# Shaping a nanobody against DNA polymerase III subunit epsilon

Target, DNA polymerase III subunit epsilon: MREIILDTETTGISPDDGDRIVEIGCLEVEHQMPTGRTFQCYLNPERPMSQGATNITGISDAFLRDKPKFAEKVDDFLAFIGDSKLVMHNAPFDMGFLNHELALIGRPALGYDRVVDTLEIARTKFAGAKNDLNSLCRRFGVDNSGREKHGALLDSELLAEVYLELKGGRQPGLIFKQDRLDCNDQEIKQHTDTARPRRPEPLPSRLTQAEESAHQEFIKNLSAPSKWQATE

Starting nanobody, numbered sequentially along the chain: ELQLVESGGGLVQAGGSLTVSCAASGDISSISAMGWSRQAPGKERELVAEISYTGTINYADTVKGRFTISRDNAKNTLYLQMNSLKPEDTAMYYCAAMDKRGGDEYVHWGQGTQVTVSG

Predicted starting complex, target first:
Amino acid sequence: MREIILDTETTGISPDDGDRIVEIGCLEVEHQMPTGRTFQCYLNPERPMSQGATNITGISDAFLRDKPKFAEKVDDFLAFIGDSKLVMHNAPFDMGFLNHELALIGRPALGYDRVVDTLEIARTKFAGAKNDLNSLCRRFGVDNSGREKHGALLDSELLAEVYLELKGGRQPGLIFKQDRLDCNDQEIKQHTDTARPRRPEPLPSRLTQAEESAHQEFIKNLSAPSKWQATE
Amino acid sequence: ELQLVESGGGLVQAGGSLTVSCAASGDISSISAMGWSRQAPGKERELVAEISYTGTINYADTVKGRFTISRDNAKNTLYLQMNSLKPEDTAMYYCAAMDKRGGDEYVHWGQGTQVTVSG
Repeated sequence: MREIILDTETTGISPDDGDRIVEIGCLEVEHQMPTGRTFQCYLNPERPMSQGATNITGISDAFLRDKPKFAEKVDDFLAFIGDSKLVMHNAPFDMGFLNHELALIGRPALGYDRVVDTLEIARTKFAGAKNDLNSLCRRFGVDNSGREKHGALLDSELLAEVYLELKGGRQPGLIFKQDRLDCNDQEIKQHTDTARPRRPEPLPSRLTQAEESAHQEFIKNLSAPSKWQATE
Repeated sequence: ELQLVESGGGLVQAGGSLTVSCAASGDISSISAMGWSRQAPGKERELVAEISYTGTINYADTVKGRFTISRDNAKNTLYLQMNSLKPEDTAMYYCAAMDKRGGDEYVHWGQGTQVTVSG
């Protein structure tokens, strides 16, 4: 199953106060393993960075001044994510920003039905513990020593490793049985084998009439993500 | 601004049941999770139940199987149904909410409602 690890950096913490996205980072995974395909862009937010955001990201107003606006990158972004599940840590934050940007340019909102929130998963597994990305990196032994500033692609790469650990890691029981029982020579003689080539076959992904109809459906879904309803 | 108001506390006999409620008003769109914490005299505050924006529910081990959290979306009201109550459940019960902008911490709190279990 294709999934997209996704992170954003922003001018501040609230799109309702006019904050905008300044970086999108996406990392493609297949069966929770990176394929090597990524999407990354910096965006001109058309407003100043807050001092807090500058301190966290290291991104300056001067750097962003010549970057494309969200409308110029949205088609490439949407093409990269396709219909895949979106894996985010604290998804309401990033989804709020993404859907705010989409609304500003008259595009349909992304649905929460396609979201995998790693903070939700972590809070279920480690109730009462700190479950921010750095804390989870420490818990799982994921090296974040180079993370002095937040970057959307760097954070997506760290999140991919944490996500694998949250999903139970590399299937510990099955791997040992495969090594012992499957003594076929191809697997043994390729001990340096990284069995995940990163090239999904290219597909001609043009809009169809069905996608035009879905566009009208998505316009009705420009709602804010208020998902605190009790389903029972 | 977000406001949380608890009600429904009281005195109940051991083995009995009680439901407490929390009405949310104001900036409800900022909520990413809601929960119930309790604090007995001389003890630290303990999260006993929570429900997230996805509908995911978590319980503390001390109440699992006895307490049920639920929400009424039409009334923006959170409930905690407490069954098989024990004297150890005696505490001030606080409604709390996570702000989607504030990460994984509960930052909005009500005034609390007292639950007393006599046995």

All structures and binding outcomes described here come from computation, not from measurement.

## The CDR1 and CDR3 loops

What happens when the starting nanobody takes I28Y+Y106Q, one mutation in CDR1 and one in CDR3?

Prediction: The variant ranks worse, so the starting design remains the current lead. Binder Ile28 originally rests against target Trp228, and binder Tyr106 grazes target Arg123. The variant cannot be placed reliably on the target, and neither mutation can be blamed alone.

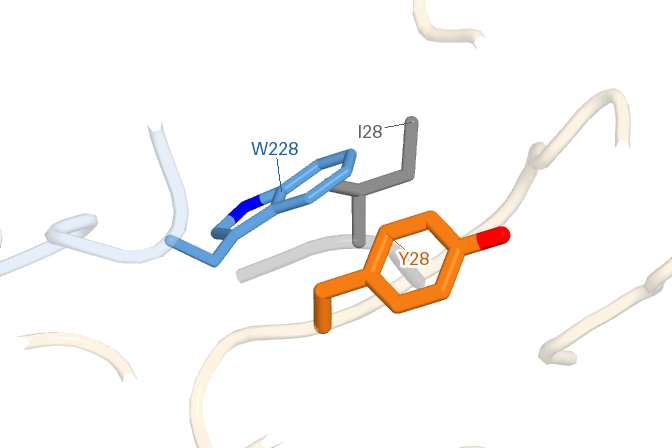
I28Y is overlaid on the earlier pose near target Trp228, with the old side chain gray, the new one orange and the target blue. The close-ups each come from a single predicted structure, whose polar contacts are dashed; some don't hold up in repeat predictions, and the text doesn't count them.

How about G55N+K100W, which adds an amide to CDR2 and an aromatic side chain to CDR3?

Prediction: The pair comes out ahead and becomes the current lead. Binder position 55 has no consistent partner before or after. Binder Trp100 keeps the lysine's backbone hydrogen bond to target Asn90 and its contact with target Pro92, and also reaches target Pro15 and Phe93. The nanobody shifts, bringing its Arg101 against target Ile13. A broad indole plausibly suits this nonpolar patch, though this variant cannot separate the two mutations.

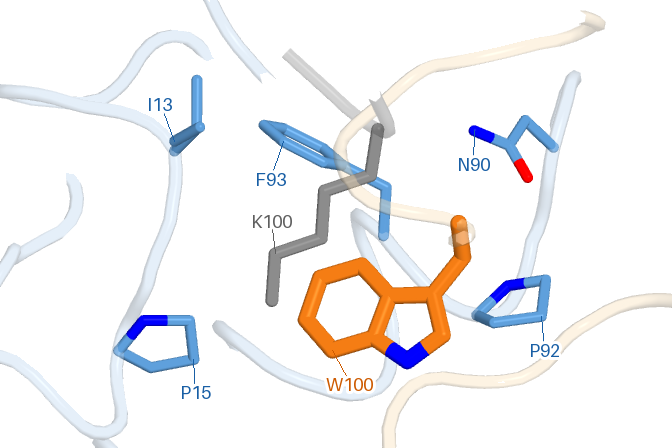
K100W is shown with target Ile13, Pro15, Asn90, Pro92 and Phe93.

## Around target Asp117, Glu120 and Arg123

Does it matter if Y53F removes a single hydroxyl from CDR2?

Prediction: The mutation is predicted to be severely damaging and is dropped. Binder Tyr53 lays its ring against target Pro92, Tyr112 and Glu120 and hydrogen-bonds to target Asp117. Phenylalanine yields no dependable pose, suggesting that the hydroxyl helps anchor the loop.

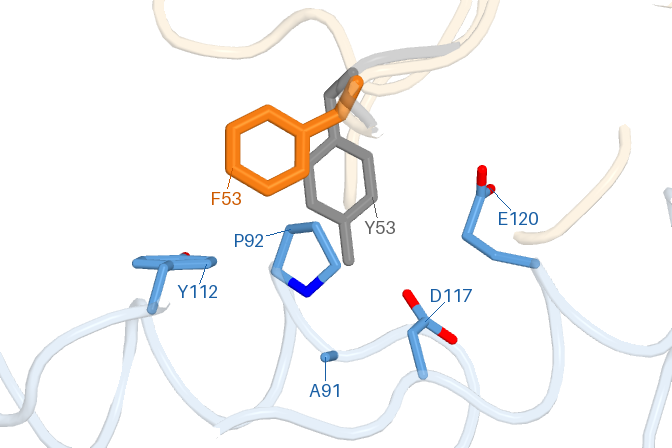
Y53F is overlaid on the earlier pose with target Ala91, Pro92, Tyr112, Asp117 and Glu120.

What does tryptophan do further along CDR2, as N58W?

Prediction: This variant ranks far worse, and the current lead stands. Binder Asn58 hydrogen-bonds to the backbone of target Arg123 and sits against target Ala127. With tryptophan, no convincing complex emerges. The site probably favors a compact polar group over a bulky ring.

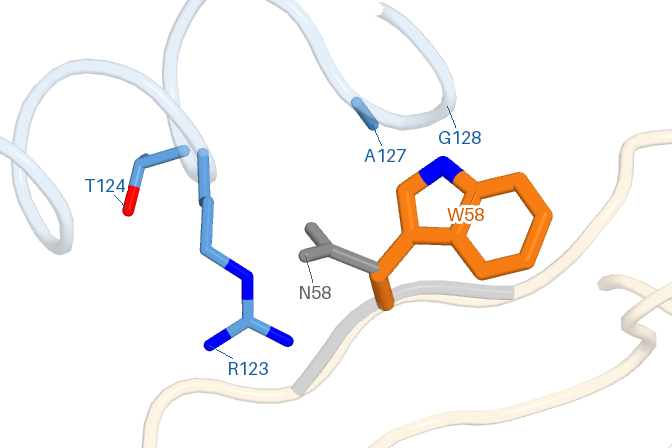
N58W is overlaid on the earlier pose with target Arg123, Thr124, Ala127 and Gly128.

And if E50Y trades a CDR2 carboxylate for a phenol?

Prediction: Binding is predicted to be much worse, so the glutamate stays. Binder Glu50 forms a salt bridge with target Arg123, which neutral tyrosine cannot reproduce. That loss, or the added bulk, may explain why the variant's placement is uncertain.

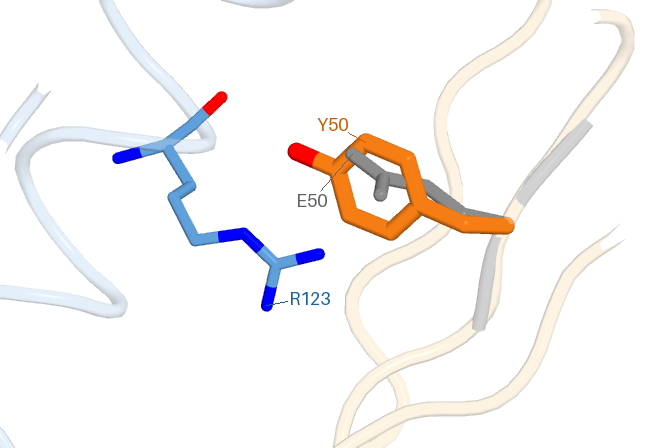
E50Y is overlaid on the earlier pose beside target Arg123.

What about the opposite exchange in CDR3, Y106E?

Prediction: It comes out far behind and is set aside. Binder Tyr106 only brushes target Arg123, yet glutamate leaves the nanobody without a reliable pose, despite that nearby positive charge. So light a contact does not explain the result. Both variants that replace this tyrosine lose their pose, so it may support the shape of CDR3.

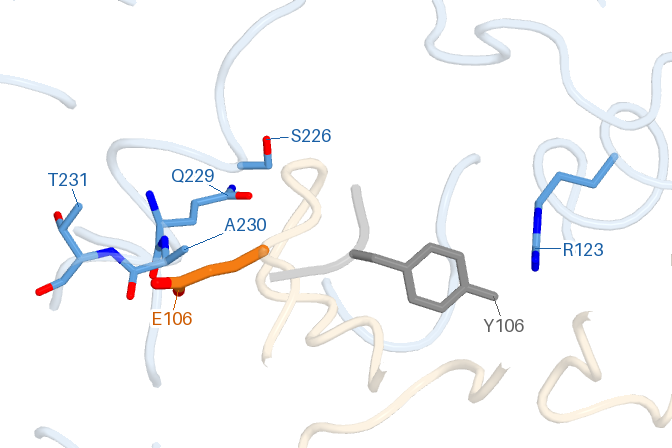
Y106E is overlaid on the earlier pose with target Arg123, Ser226, Gln229, Ala230 and Thr231.

How does S52F fare, putting a large nonpolar ring in place of a small CDR2 hydroxyl?

Prediction: It is predicted to be highly advantageous and joins the current lead. Binder Ser52 hydrogen-bonds to target Glu120, whereas the phenylalanine lies against both Glu120 and Arg123 of the target. As the pose adjusts, binder Tyr53 loses touch with target Glu120, while binder Thr56 meets that residue and hydrogen-bonds to it. Charged side chains have hydrocarbon stems, and the ring probably covers these while the threonine takes over the polar role.

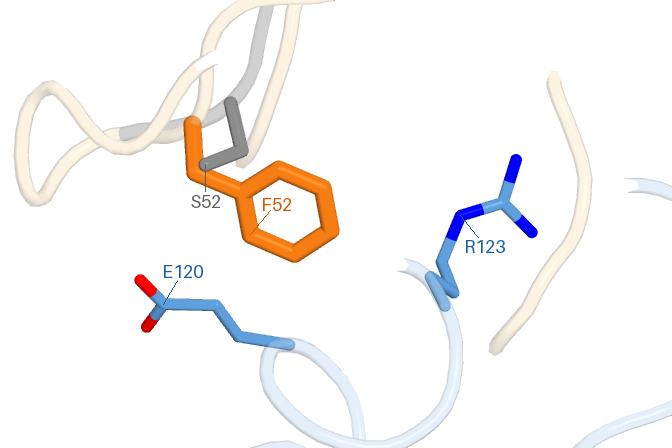
S52F is shown with target Glu120 and Arg123.

What if N55G restores the original glycine in CDR2?

Prediction: The ranking is essentially unchanged, and the current lead keeps its asparagine. Binder Asn55 skims target Thr231 and Glu232, while glycine has no lasting contact. The pose moves, and binder Arg101 parts from target Ser14. This neutral reversal points to K100W as the likely source of the earlier pair's gain.

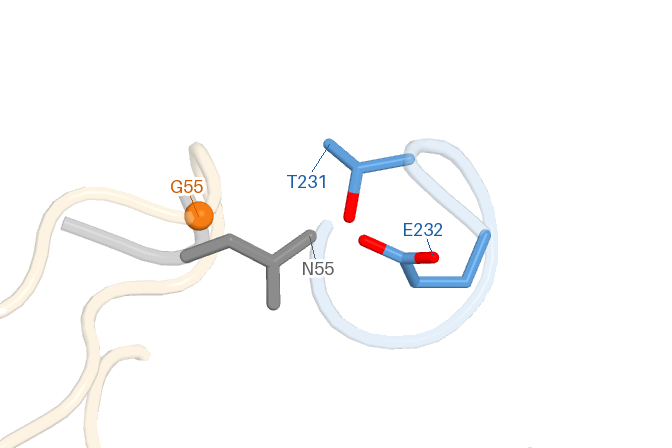
N55G is shown with target Thr231 and Glu232.

Where does Y53M land, with a flexible thioether replacing the CDR2 tyrosine?

Prediction: It ranks far below the current lead and is discarded. Binder Tyr53 now nestles against target Pro92, Tyr112 and Trp228, still hydrogen-bonded to target Asp117. Methionine gives no trustworthy pose. Neither it nor phenylalanine can supply that hydrogen bond, so nonpolar bulk alone appears insufficient here.

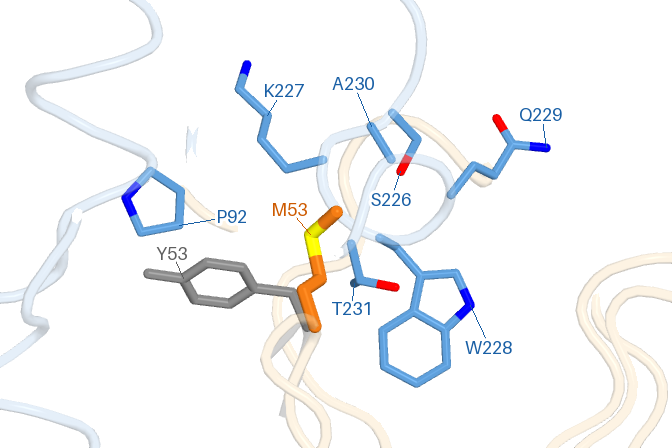
Y53M is overlaid on the earlier pose with target Pro92 and the stretch from Ser226 to Thr231.

## The rim of the interface and CDR3

What follows when G102F gives a CDR3 glycine an aromatic side chain?

Prediction: The variant is predicted to bind better and takes over as the current lead. Binder Gly102 has no regular partner, but in the shifted pose the phenylalanine leans on target Ile13. This likely extends the nonpolar contact that binder Trp100 makes around target Pro15.

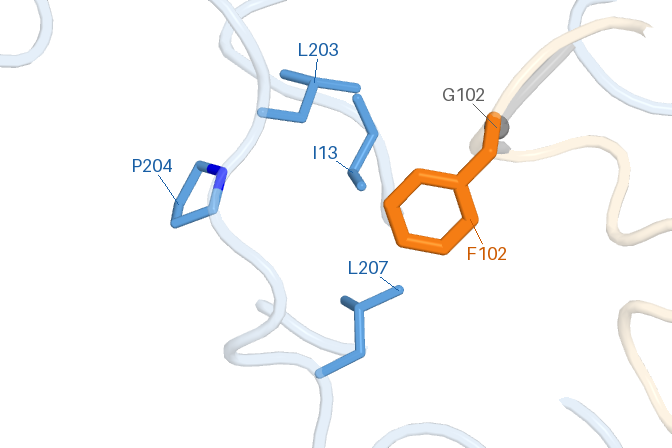
G102F is shown with target Ile13, Leu203, Pro204 and Leu207, with the old binder overlaid on the new pose.

With Phe102 in the binder, how does N55G compare?

Prediction: Again it comes out about level, and it is not adopted. Neither residue at binder position 55 holds a contact. The pose changes, with binder Tyr53 no longer pressed against target Asp117 and binder Arg101 leaving target Ser14, at no evident cost.

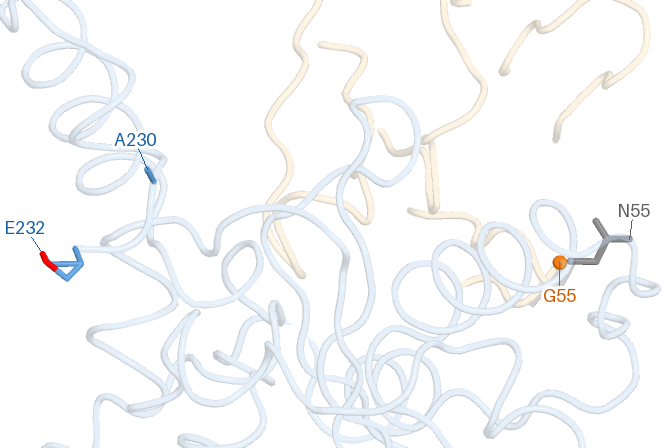
N55G is shown with target Ala230 and Glu232.

What does a phenylalanine do in CDR1, as S29F?

Prediction: It is predicted to be tolerated, with no clear gain, so the serine stays. Binder Ser29 has no stable contact, whereas the phenylalanine rests on target Ser226 and hydrogen-bonds to it through its own backbone. The accompanying shift lets binder Asp104 hydrogen-bond to the backbone of target Asp132, but also brings their negative charges close. That repulsion may offset the new contacts.

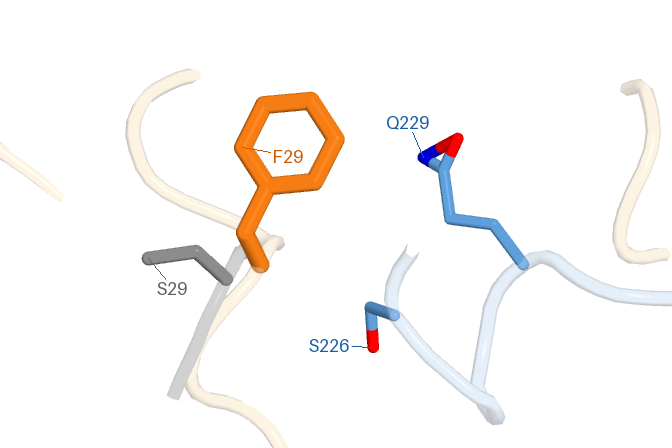
S29F is shown with target Ser226 and Gln229, with the old binder overlaid on the new pose.

How does CDR3 respond to G103Y, another exchange of glycine for a ring?

Prediction: The variant falls far behind and is not kept. Binder Gly103 grazes target Asn90, and tyrosine makes only glancing contact with target Asn90 and Arg199. These contacts do not account for the drop. Perhaps the loop needs a backbone turn that glycine makes easily.

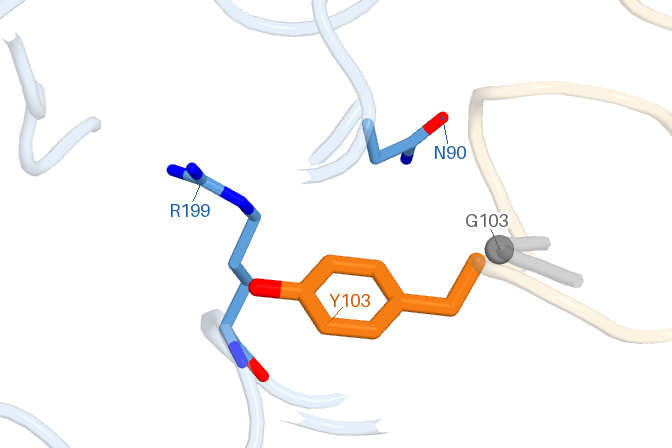
G103Y is shown with target Asn90 and Arg199.

Does branching a nonpolar CDR3 side chain, through M98L, change anything?

Prediction: The two designs rank about equally, and methionine is retained. Binder Met98 lies along target Arg123, while the shorter leucine only just reaches it in an altered pose. Close packing here seems to add little.

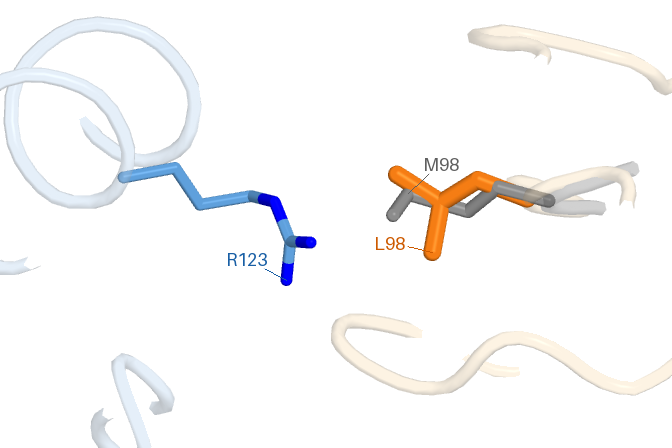
M98L is shown beside target Arg123.

What comes of D27E, which lengthens an acidic side chain in CDR1?

Prediction: The mutation is predicted to be neutral, leaving the current lead in place. The pose moves, but neither acid at binder position 27 engages the target consistently, which fits the lack of effect.

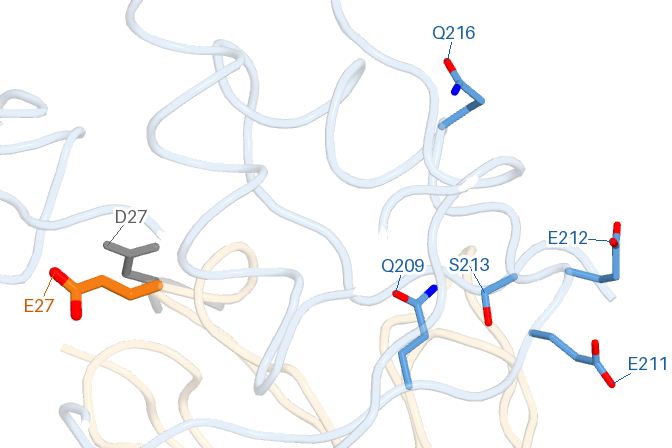
D27E is shown with target Gln209, Glu211, Glu212, Ser213 and Gln216.

## The whole interface

The best design carries S52F+G55N+K100W+G102F. It ranks far better than the starting nanobody, and its interface is modelled with confidence.

Its sequence: ELQLVESGGGLVQAGGSLTVSCAASGDISSISAMGWSRQAPGKERELVAEIFYTNTINYADTVKGRFTISRDNAKNTLYLQMNSLKPEDTAMYYCAAMDWRFGDEYVHWGQGTQVTVSG

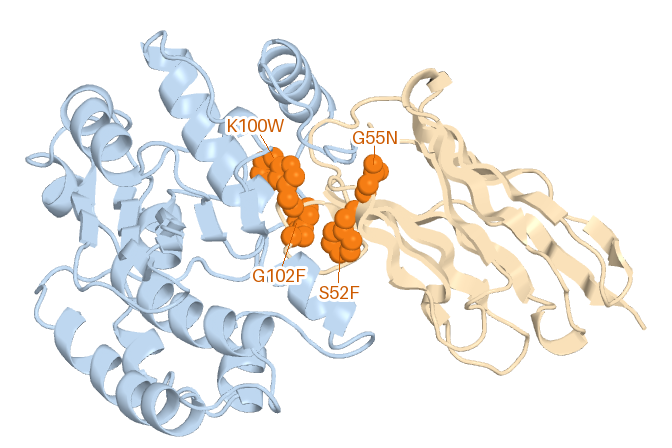
The final complex is shown with the target pale blue, the binder pale orange and the side chains that differ from the start as orange spheres.

So what does this target want? In CDR2, the predictions favor polar anchors alongside aromatic packing. Binder Glu50 supplies an acid for target Arg123, binder Tyr53 a ring for target Pro92 and Tyr112 and a hydrogen bond for target Asp117, and binder Asn58 a compact amide, now bonded to target Thr124. Binder Phe52 covers target Glu120 and Arg123, while binder Thr54 and Thr56 hydrogen-bond to that glutamate.

In CDR3, the predictions favor large aromatics facing nonpolar surface: binder Trp100 against target Pro15, Pro92 and Phe93, and binder Phe102 against target Ile13. Binder Ile31, Met34 and Arg71 also contact target Trp228, though no variant tests them. Binder positions 27, 29, 55 and 98 accept the mutations tried without clear benefit.

The predictions disfavor removing the binder's charge at position 50 or its hydroxyl at 53, placing bulky rings at 58 or 103, and exchanging its Tyr106 for an acid, however lightly that tyrosine meets the target.